# A nanobody against a Lactobacillales DUF1797 protein

The starting design was a 121-residue nanobody resting against a loop and the following helix of its target, a DUF1797 family protein from Lactobacillales.

Target sequence: MVDSKLKEIINRLAKTTEAEETNRTRRFARDGEDVCAVTYDPTTGSFTFEDLKRNESYEFDNIDLAAIEVFDIL

Starting nanobody: QVQLVESGGGSVQAGGSLRLSCAASGYTGSILGMAWFRQAPGKGDERVAVISGLSGWTNYADSVKGRFTISQDNAKNTVYLQMNSLKPEDTALYYCASYSIFRRGPGYDNWGQGTQVTVSS

Predicted complex (target, then binder):
Amino acid sequence: MVDSKLKEIINRLAKTTEAEETNRTRRFARDGEDVCAVTYDPTTGSFTFEDLKRNESYEFDNIDLAAIEVFDIL
Amino acid sequence: QVQLVESGGGSVQAGGSLRLSCAASGYTGSILGMAWFRQAPGKGDERVAVISGLSGWTNYADSVKGRFTISQDNAKNTVYLQMNSLKPEDTALYYCASYSIFRRGPGYDNWGQGTQVTVSS
Repeated sequence: MVDSKLKEIINRLAKTTEAEETNRTRRFARDGEDVCAVTYDPTTGSFTFEDLKRNESYEFDNIDLAAIEVFDIL
Repeated sequence: QVQLVESGGGSVQAGGSLRLSCAASGYTGSILGMAWFRQAPGKGDERVAVISGLSGWTNYADSVKGRFTISQDNAKNTVYLQMNSLKPEDTALYYCASYSIFRRGPGYDNWGQGTQVTVSS
């Protein structure tokens, strides 16, 4: 079975939701430069996606949606 | 086009259990995940549980952790909410909502009409 980049992104974001996690932000790079970051807020259960190049942010209530945004920008 | 129909509500004594179902029909190919909400009298909406279709990720409100379990069948067209150790404060209208693969931003694309849960002491 071929592992997908989307599955890897989901696994990295899932780590941010664990109770013991202290760093709830994951940065993703393209060509050696960070292009986005995703932060999980355990009080709301939501992910904030930041487009670092456009200085825009979006919130998602679902990890799969946040992962798709990361996948599309990379 | 997507319609969400809840079932399984009713009256139960405190300490009891109920299992709610949320069945999706119509064009369901874009549904990525589903959530259960509740609205008690005099309170705002509370998201009690969410499940993601790709990852299986779940999350629960603190008020129901350890007592409620969200799950889905293999087709991901139906989700369930198993509610155990029910308390009078769980009395509410329970309704489900769905996300679309094309949604950007917070919120939900489709909402059910809800099923009443009443827990007596």

Residues are numbered sequentially along each chain, not by an antibody scheme. All structures and binding outcomes here came from computation, not experiment.

The nanobody's CDR2 hydrogen-bonded to the target's Asn62 and Asp64, while its Trp57 nestled against target Tyr40, Phe47 and Ile63. Framework Arg47 formed a salt bridge with target Asp61, and CDR1 and CDR3 leaned on the helix. Each step altered the nanobody's parent sequence, the best design up to that point.

## The loops facing the target helix

The first step swapped both Leu32 and Gly33 in CDR1 to Arg, and predicted binding was weaker than for the parent sequence. Leu32 had rested on target Asp64 and Ile68, while Gly33 had no steady partner. The variant had no reliable pose. Two long, charged side chains may have crowded the site, but neither could be blamed alone.

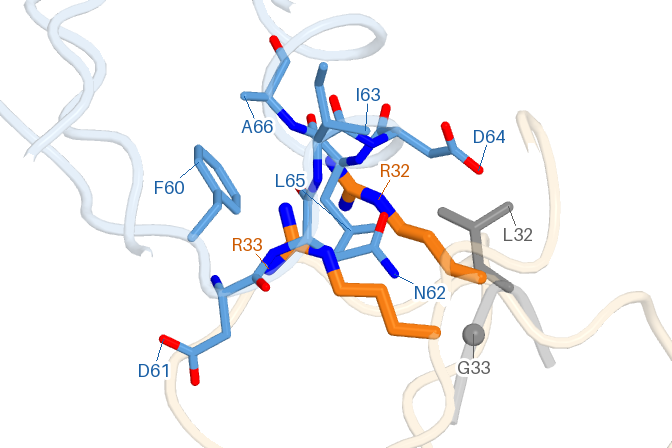
Leu32 and Gly33 to Arg, overlaid on the parent's pose near target residues Phe60 to Ala66, with old side chains gray, new ones orange and the target blue. Each close-up shows one of several predicted models, with close polar atoms joined by dashes; the text follows the consensus of the predictions, so the two can differ.

Swapping Arg104 to Tyr in CDR3 lowered the estimated affinity. The arginine had only grazed target Glu69, but losing a positive charge near that acid may have mattered. The variant could not be placed with confidence.

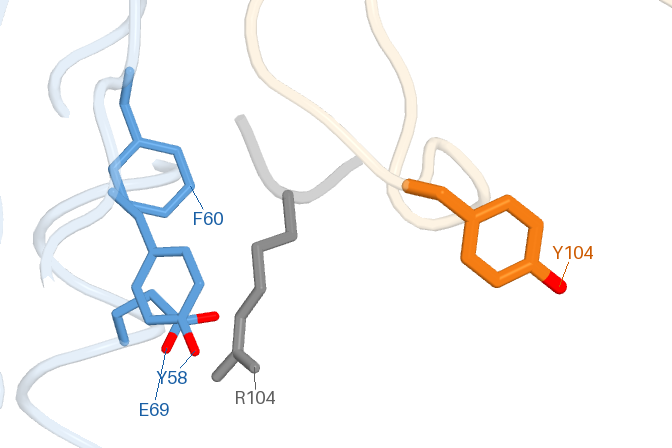
Arg104 to Tyr, overlaid on the parent's pose near target Tyr58, Phe60 and Glu69.

Leu32 to Val was probably a neutral change. The leucine's packing on target Asp64 and Ile68 may have been dispensable, though an uncertain pose left valine's contacts unknown.

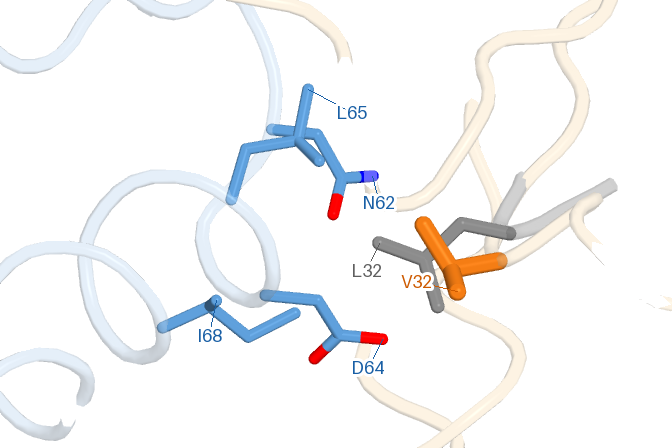
Leu32 to Val, beside target Asn62, Asp64, Leu65 and Ile68.

With Gly53 to Pro and Asn59 to Gly in CDR2, modelled binding weakened. Gly53's backbone had hydrogen-bonded to target Asp64, and Asn59 had brushed target Tyr40 and Gly45. Proline lacks a backbone NH and could have disrupted that bond, but the swaps came together and gave no dependable pose.

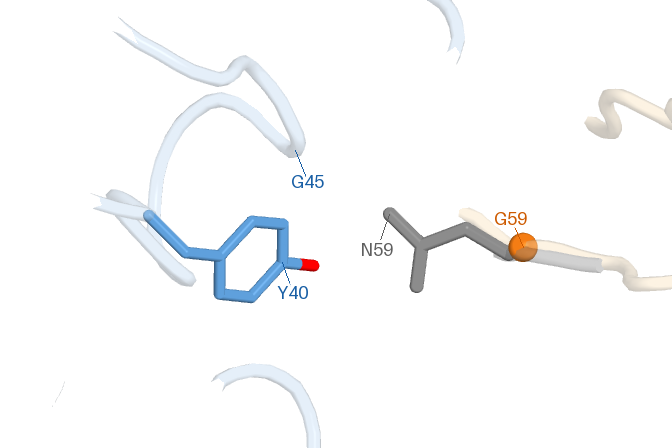
Asn59 to Gly, overlaid on the parent's pose near target Tyr40 and Gly45.

The Arg103 to Ser variant in CDR3 had a lower estimated affinity than the parent sequence. Arginine had lain against target Leu65, and small, polar serine probably offered that greasy side chain less cover. Its own placement was unresolved.

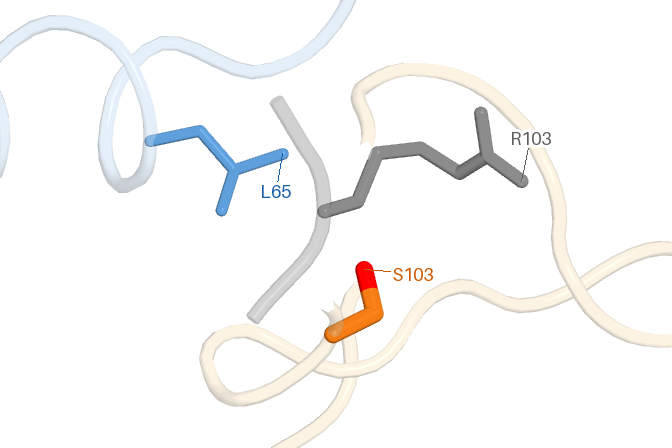
Arg103 to Ser, overlaid on the parent's pose near target Leu65.

## CDR3 and CDR1 around Asp61 and Leu65

Tyr99 to Lys in CDR3 probably made a better binder, and it joined the parent sequence. Tyrosine had packed against target Asn62 and Leu65. Lysine kept the Leu65 contact and added a salt bridge to target Asp61, plausibly because it pairs a greasy stem with a charged tip. Elsewhere, the nanobody's Ser52, Ser55 and Ile101 settled against target Asp64, Ile10 and Ile68, respectively.

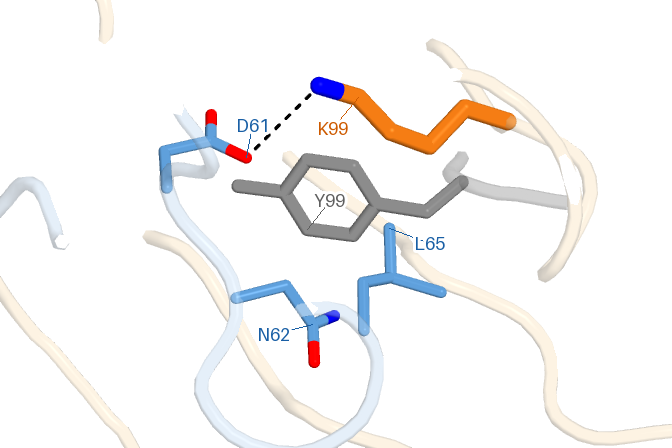
Tyr99 to Lys, beside target Asp61, Asn62 and Leu65.

With Gly33 to Ser and Ser100 to Asp, predicted binding was far weaker. The original residues had only skimmed target Asn62 and Leu65, respectively, and no trustworthy pose emerged. Tight space at position 33 or a new negative charge facing an acidic target could each have been responsible.

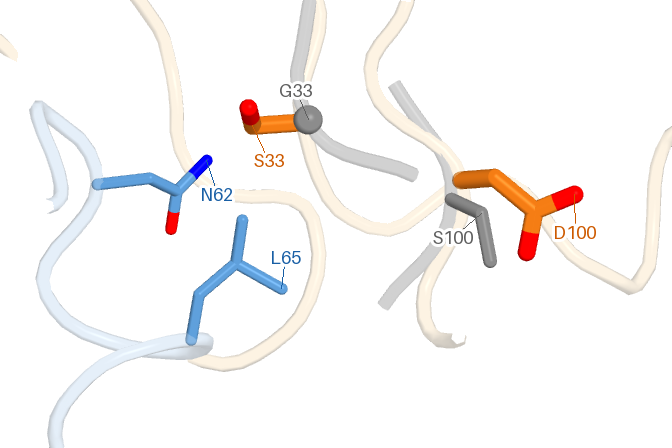
Gly33 to Ser and Ser100 to Asp, overlaid on the parent's pose near target Asn62 and Leu65.

Leu32 to Ala left the estimated affinity close to that of the parent sequence, and was not kept. By now leucine only brushed target Asn62, whereas alanine made a backbone hydrogen bond to it and packed on target Leu65. Losses elsewhere may have offset this: Ile101 left target Ile68, and Arg104 lost a hydrogen bond to target Tyr58.

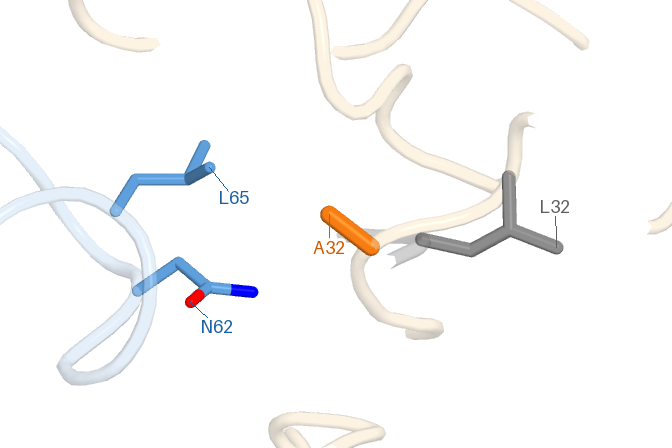
Leu32 to Ala, beside target Asn62 and Leu65.

Pairing Leu32 to Ala with Pro106 to Leu in CDR3 probably gave a better binder, and both swaps were carried forward. Alanine made the same contacts as before. Proline had hardly reached target Glu59, but leucine lay across Glu59, Phe60 and Asp61, although Ser55 and Ile101 lost their packing on target Ile10 and Ile68. Since alanine alone had been neutral, the gain likely came from Leu106, by itself or in concert with Ala32.

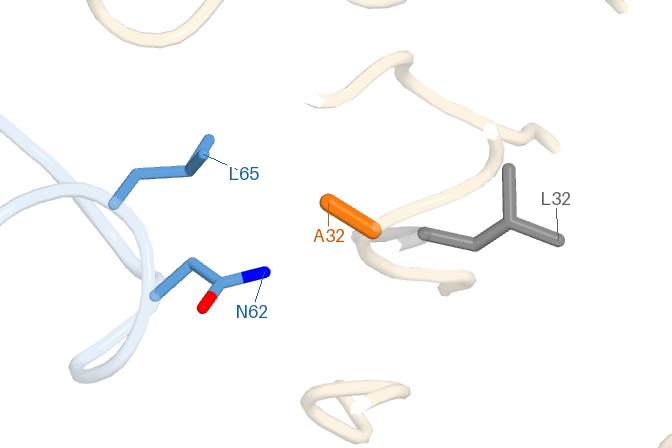
Leu32 to Ala, beside target Asn62 and Leu65.

With Arg103 to Ile, computed binding was far stronger, and this became the parent sequence. The contacts did not explain the jump, since both residues only grazed target Phe60 and Leu65. Given the earlier serine result, a sizeable nonpolar side chain may suit this oily neighborhood or help shape CDR3.

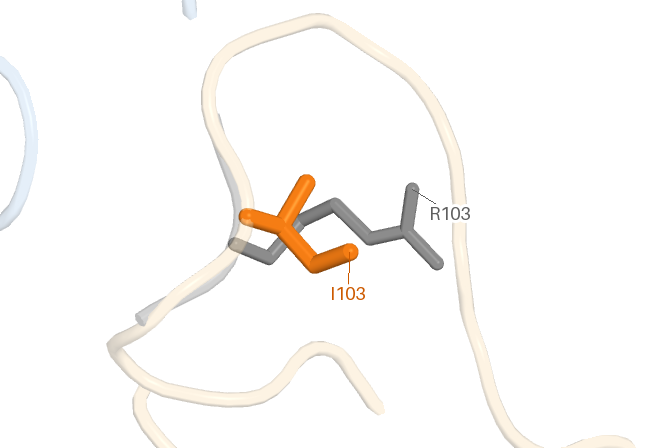
Arg103 to Ile, with no target residue close enough to be drawn.

## From the helix to the neighboring strand

The Leu54 to Tyr variant in CDR2 had a far lower estimated affinity. Leucine had packed on target Asp64 and hydrogen-bonded to it through the backbone. The larger ring may not have fitted there, though no convincing pose was available to show it.

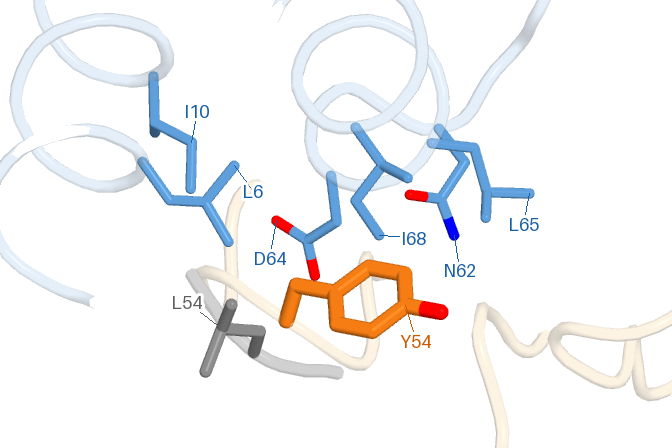
Leu54 to Tyr, overlaid on the parent's pose near target Leu6, Ile10, Asp64 and Ile68.

Leu106 to Lys probably made a far worse binder. Lysine packed on target Glu59, formed a salt bridge with it and added a backbone-to-backbone hydrogen bond, but gave up leucine's contact with target Phe60 and Asp61. Broad nonpolar coverage seemed to be worth more here than a charge pair.

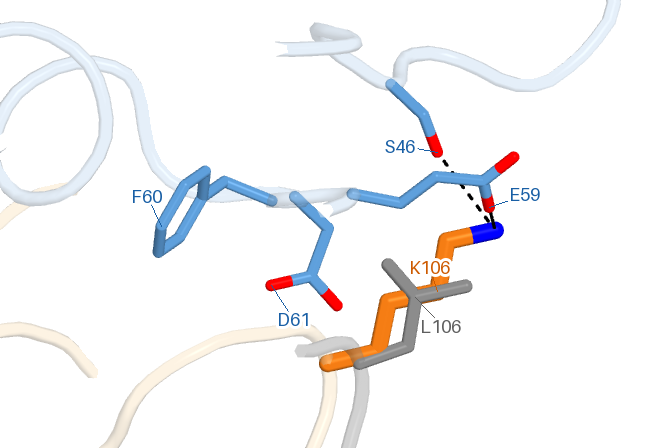
Leu106 to Lys, beside target Ser46, Glu59, Phe60 and Asp61.

With Ala32 to Tyr, modelled binding was much weaker. Both the backbone bond to target Asn62 and the packing on Leu65 survived, so the contacts offered no explanation. As Leu, Val and Ala had fared alike, the ring may simply have been too bulky.

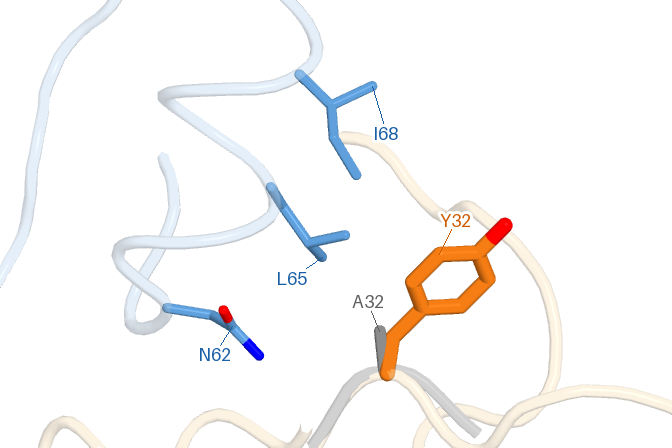
Ala32 to Tyr, beside target Asn62, Leu65 and Ile68.

## CDR2 against Asp64

The estimated affinity of the Gly53 to Tyr variant was close to that of the parent sequence, which stayed unchanged. The backbone hydrogen bond to target Asp64 persisted and the ring found no partner, suggesting that the main chain did the work here.

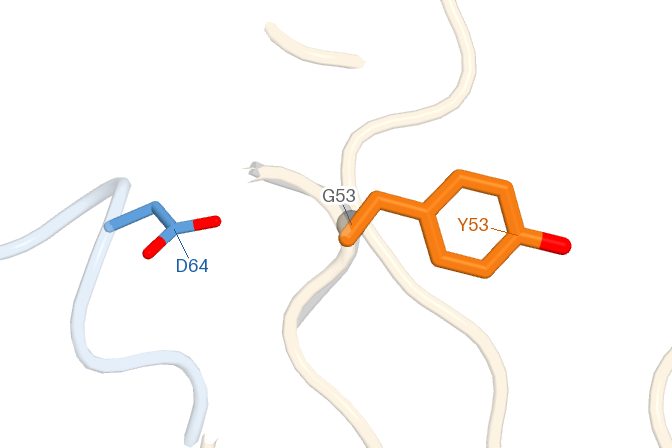
Gly53 to Tyr, beside target Asp64.

Ser52 to Gln probably gave a much worse binder. Serine had hydrogen-bonded to target Asn62 and the Ile63 backbone while tucked against Asp64. Glutamine is also polar but was likely too long for that spot, and the pose became uncertain.

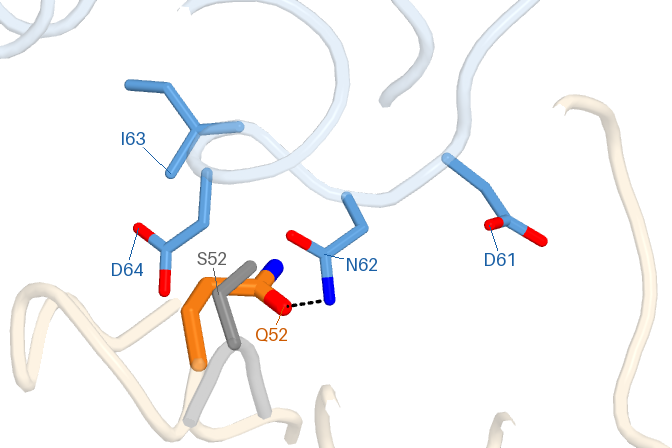
Ser52 to Gln, beside target Asp61, Asn62, Ile63 and Asp64.

With Ser55 to Ala, predicted binding was about the same, and serine stayed. Alanine kept the backbone bond to target Asp64 but lost the side-chain bond and the packing on target Ile10, which Ser55 had regained. Neighbors seemed to compensate, with Ser52 bonding to Asp64 and Leu54 reaching Ile10. In turn, Ser52 let go of target Asn62 and Ile63, and Arg47 lost its bond to the target's Thr44 backbone.

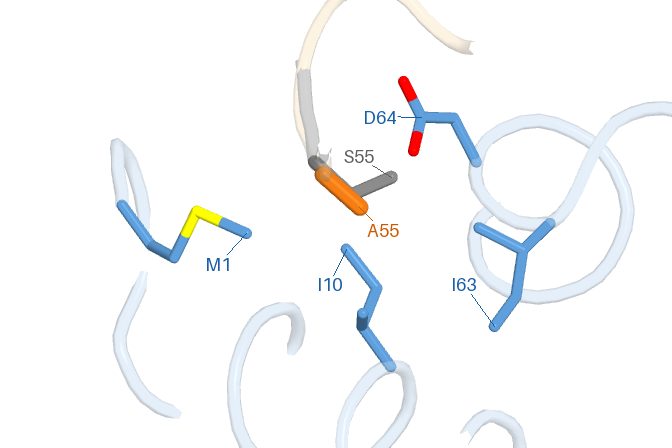
Ser55 to Ala, beside target Met1, Ile10, Ile63 and Asp64.

## CDR3 along Phe60 to Leu65

Swapping Ser100 to Tyr together with Tyr108 to Asn sharply lowered the estimated affinity. Ser100 had made only glancing contact with target Leu65, while Tyr108 had packed on and hydrogen-bonded to target Asp61. Either added bulk or the lost Asp61 contact could have hurt, and the variant had no reliable pose.

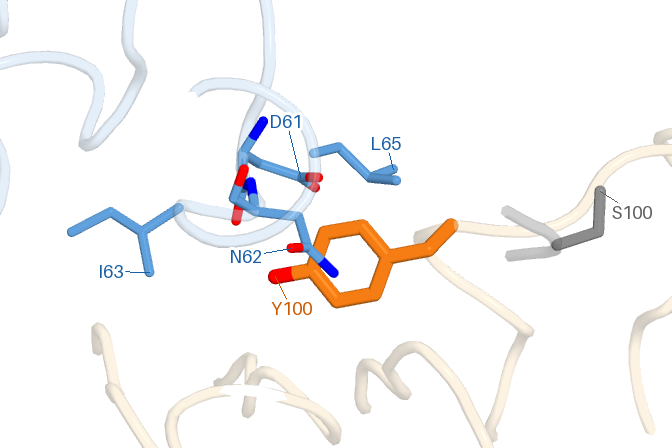
Ser100 to Tyr, overlaid on the parent's pose near target Asp61, Asn62, Ile63 and Leu65.

Ile103 to Met was probably neutral and was not adopted. Methionine grazed target Phe60 and Leu65 just as isoleucine had, consistent with nonpolar character mattering more than exact shape.

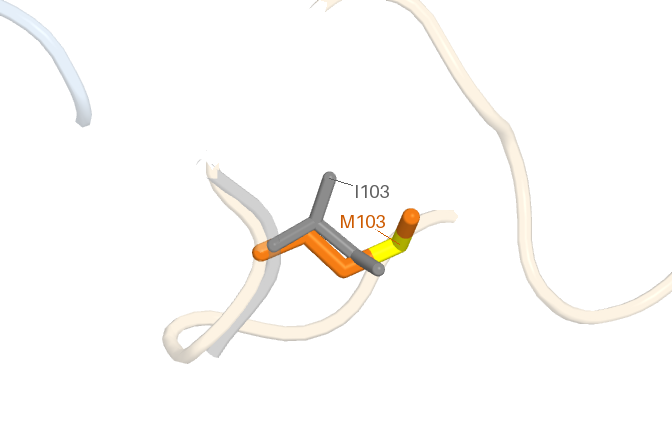
Ile103 to Met, with no target residue close enough to be drawn.

## The whole interface

The best design carried Leu32 to Ala, Tyr99 to Lys, Arg103 to Ile and Pro106 to Leu. It was predicted to bind far better than the starting nanobody, with a confidently modelled interface.

Final nanobody: QVQLVESGGGSVQAGGSLRLSCAASGYTGSIAGMAWFRQAPGKGDERVAVISGLSGWTNYADSVKGRFTISQDNAKNTVYLQMNSLKPEDTALYYCASKSIFIRGLGYDNWGQGTQVTVSS

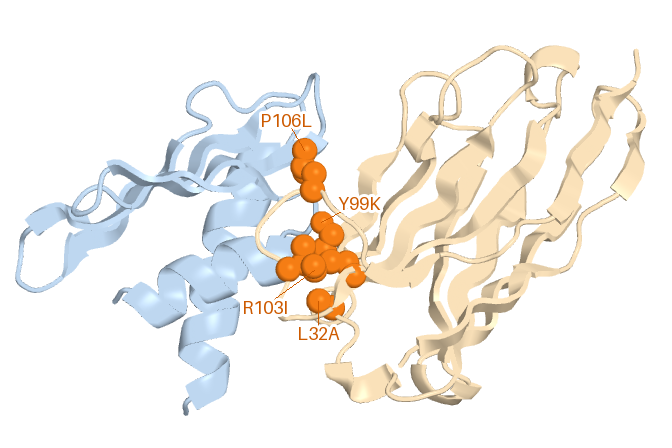
The final complex, with the target pale blue, the nanobody pale orange and side chains that differ from the start as orange spheres.

The predictions favored surrounding the target's Asp61 with positive charges and hydrogen-bonding groups, supplied by the nanobody's Arg47, Lys99 and Tyr108. Target Asn62 to Asp64 suited a compact Ser52 and backbone hydrogen bonds from positions 53 to 55, with Leu preferred to Tyr at 54. The nanobody's Trp57 covered target Thr17, Tyr40, Phe47 and Ile63 throughout its final pose, though it was never swapped.

Near target Phe60 and Leu65, the models favored Leu at nanobody position 106, Ile or Met at 103, and a small or medium aliphatic residue at 32. Arg104, which ended up salt-bridged to target Glu69, was preferred to Tyr.

The predictions argued against Tyr at 32 or 54, Gln at 52, Ser at 103 and Lys at 106. Changes at 33 and 100 also fared poorly, but only ever in paired swaps. Even on this acidic surface, a new salt bridge was favored where packing was preserved, and disfavored where it replaced broad nonpolar contact.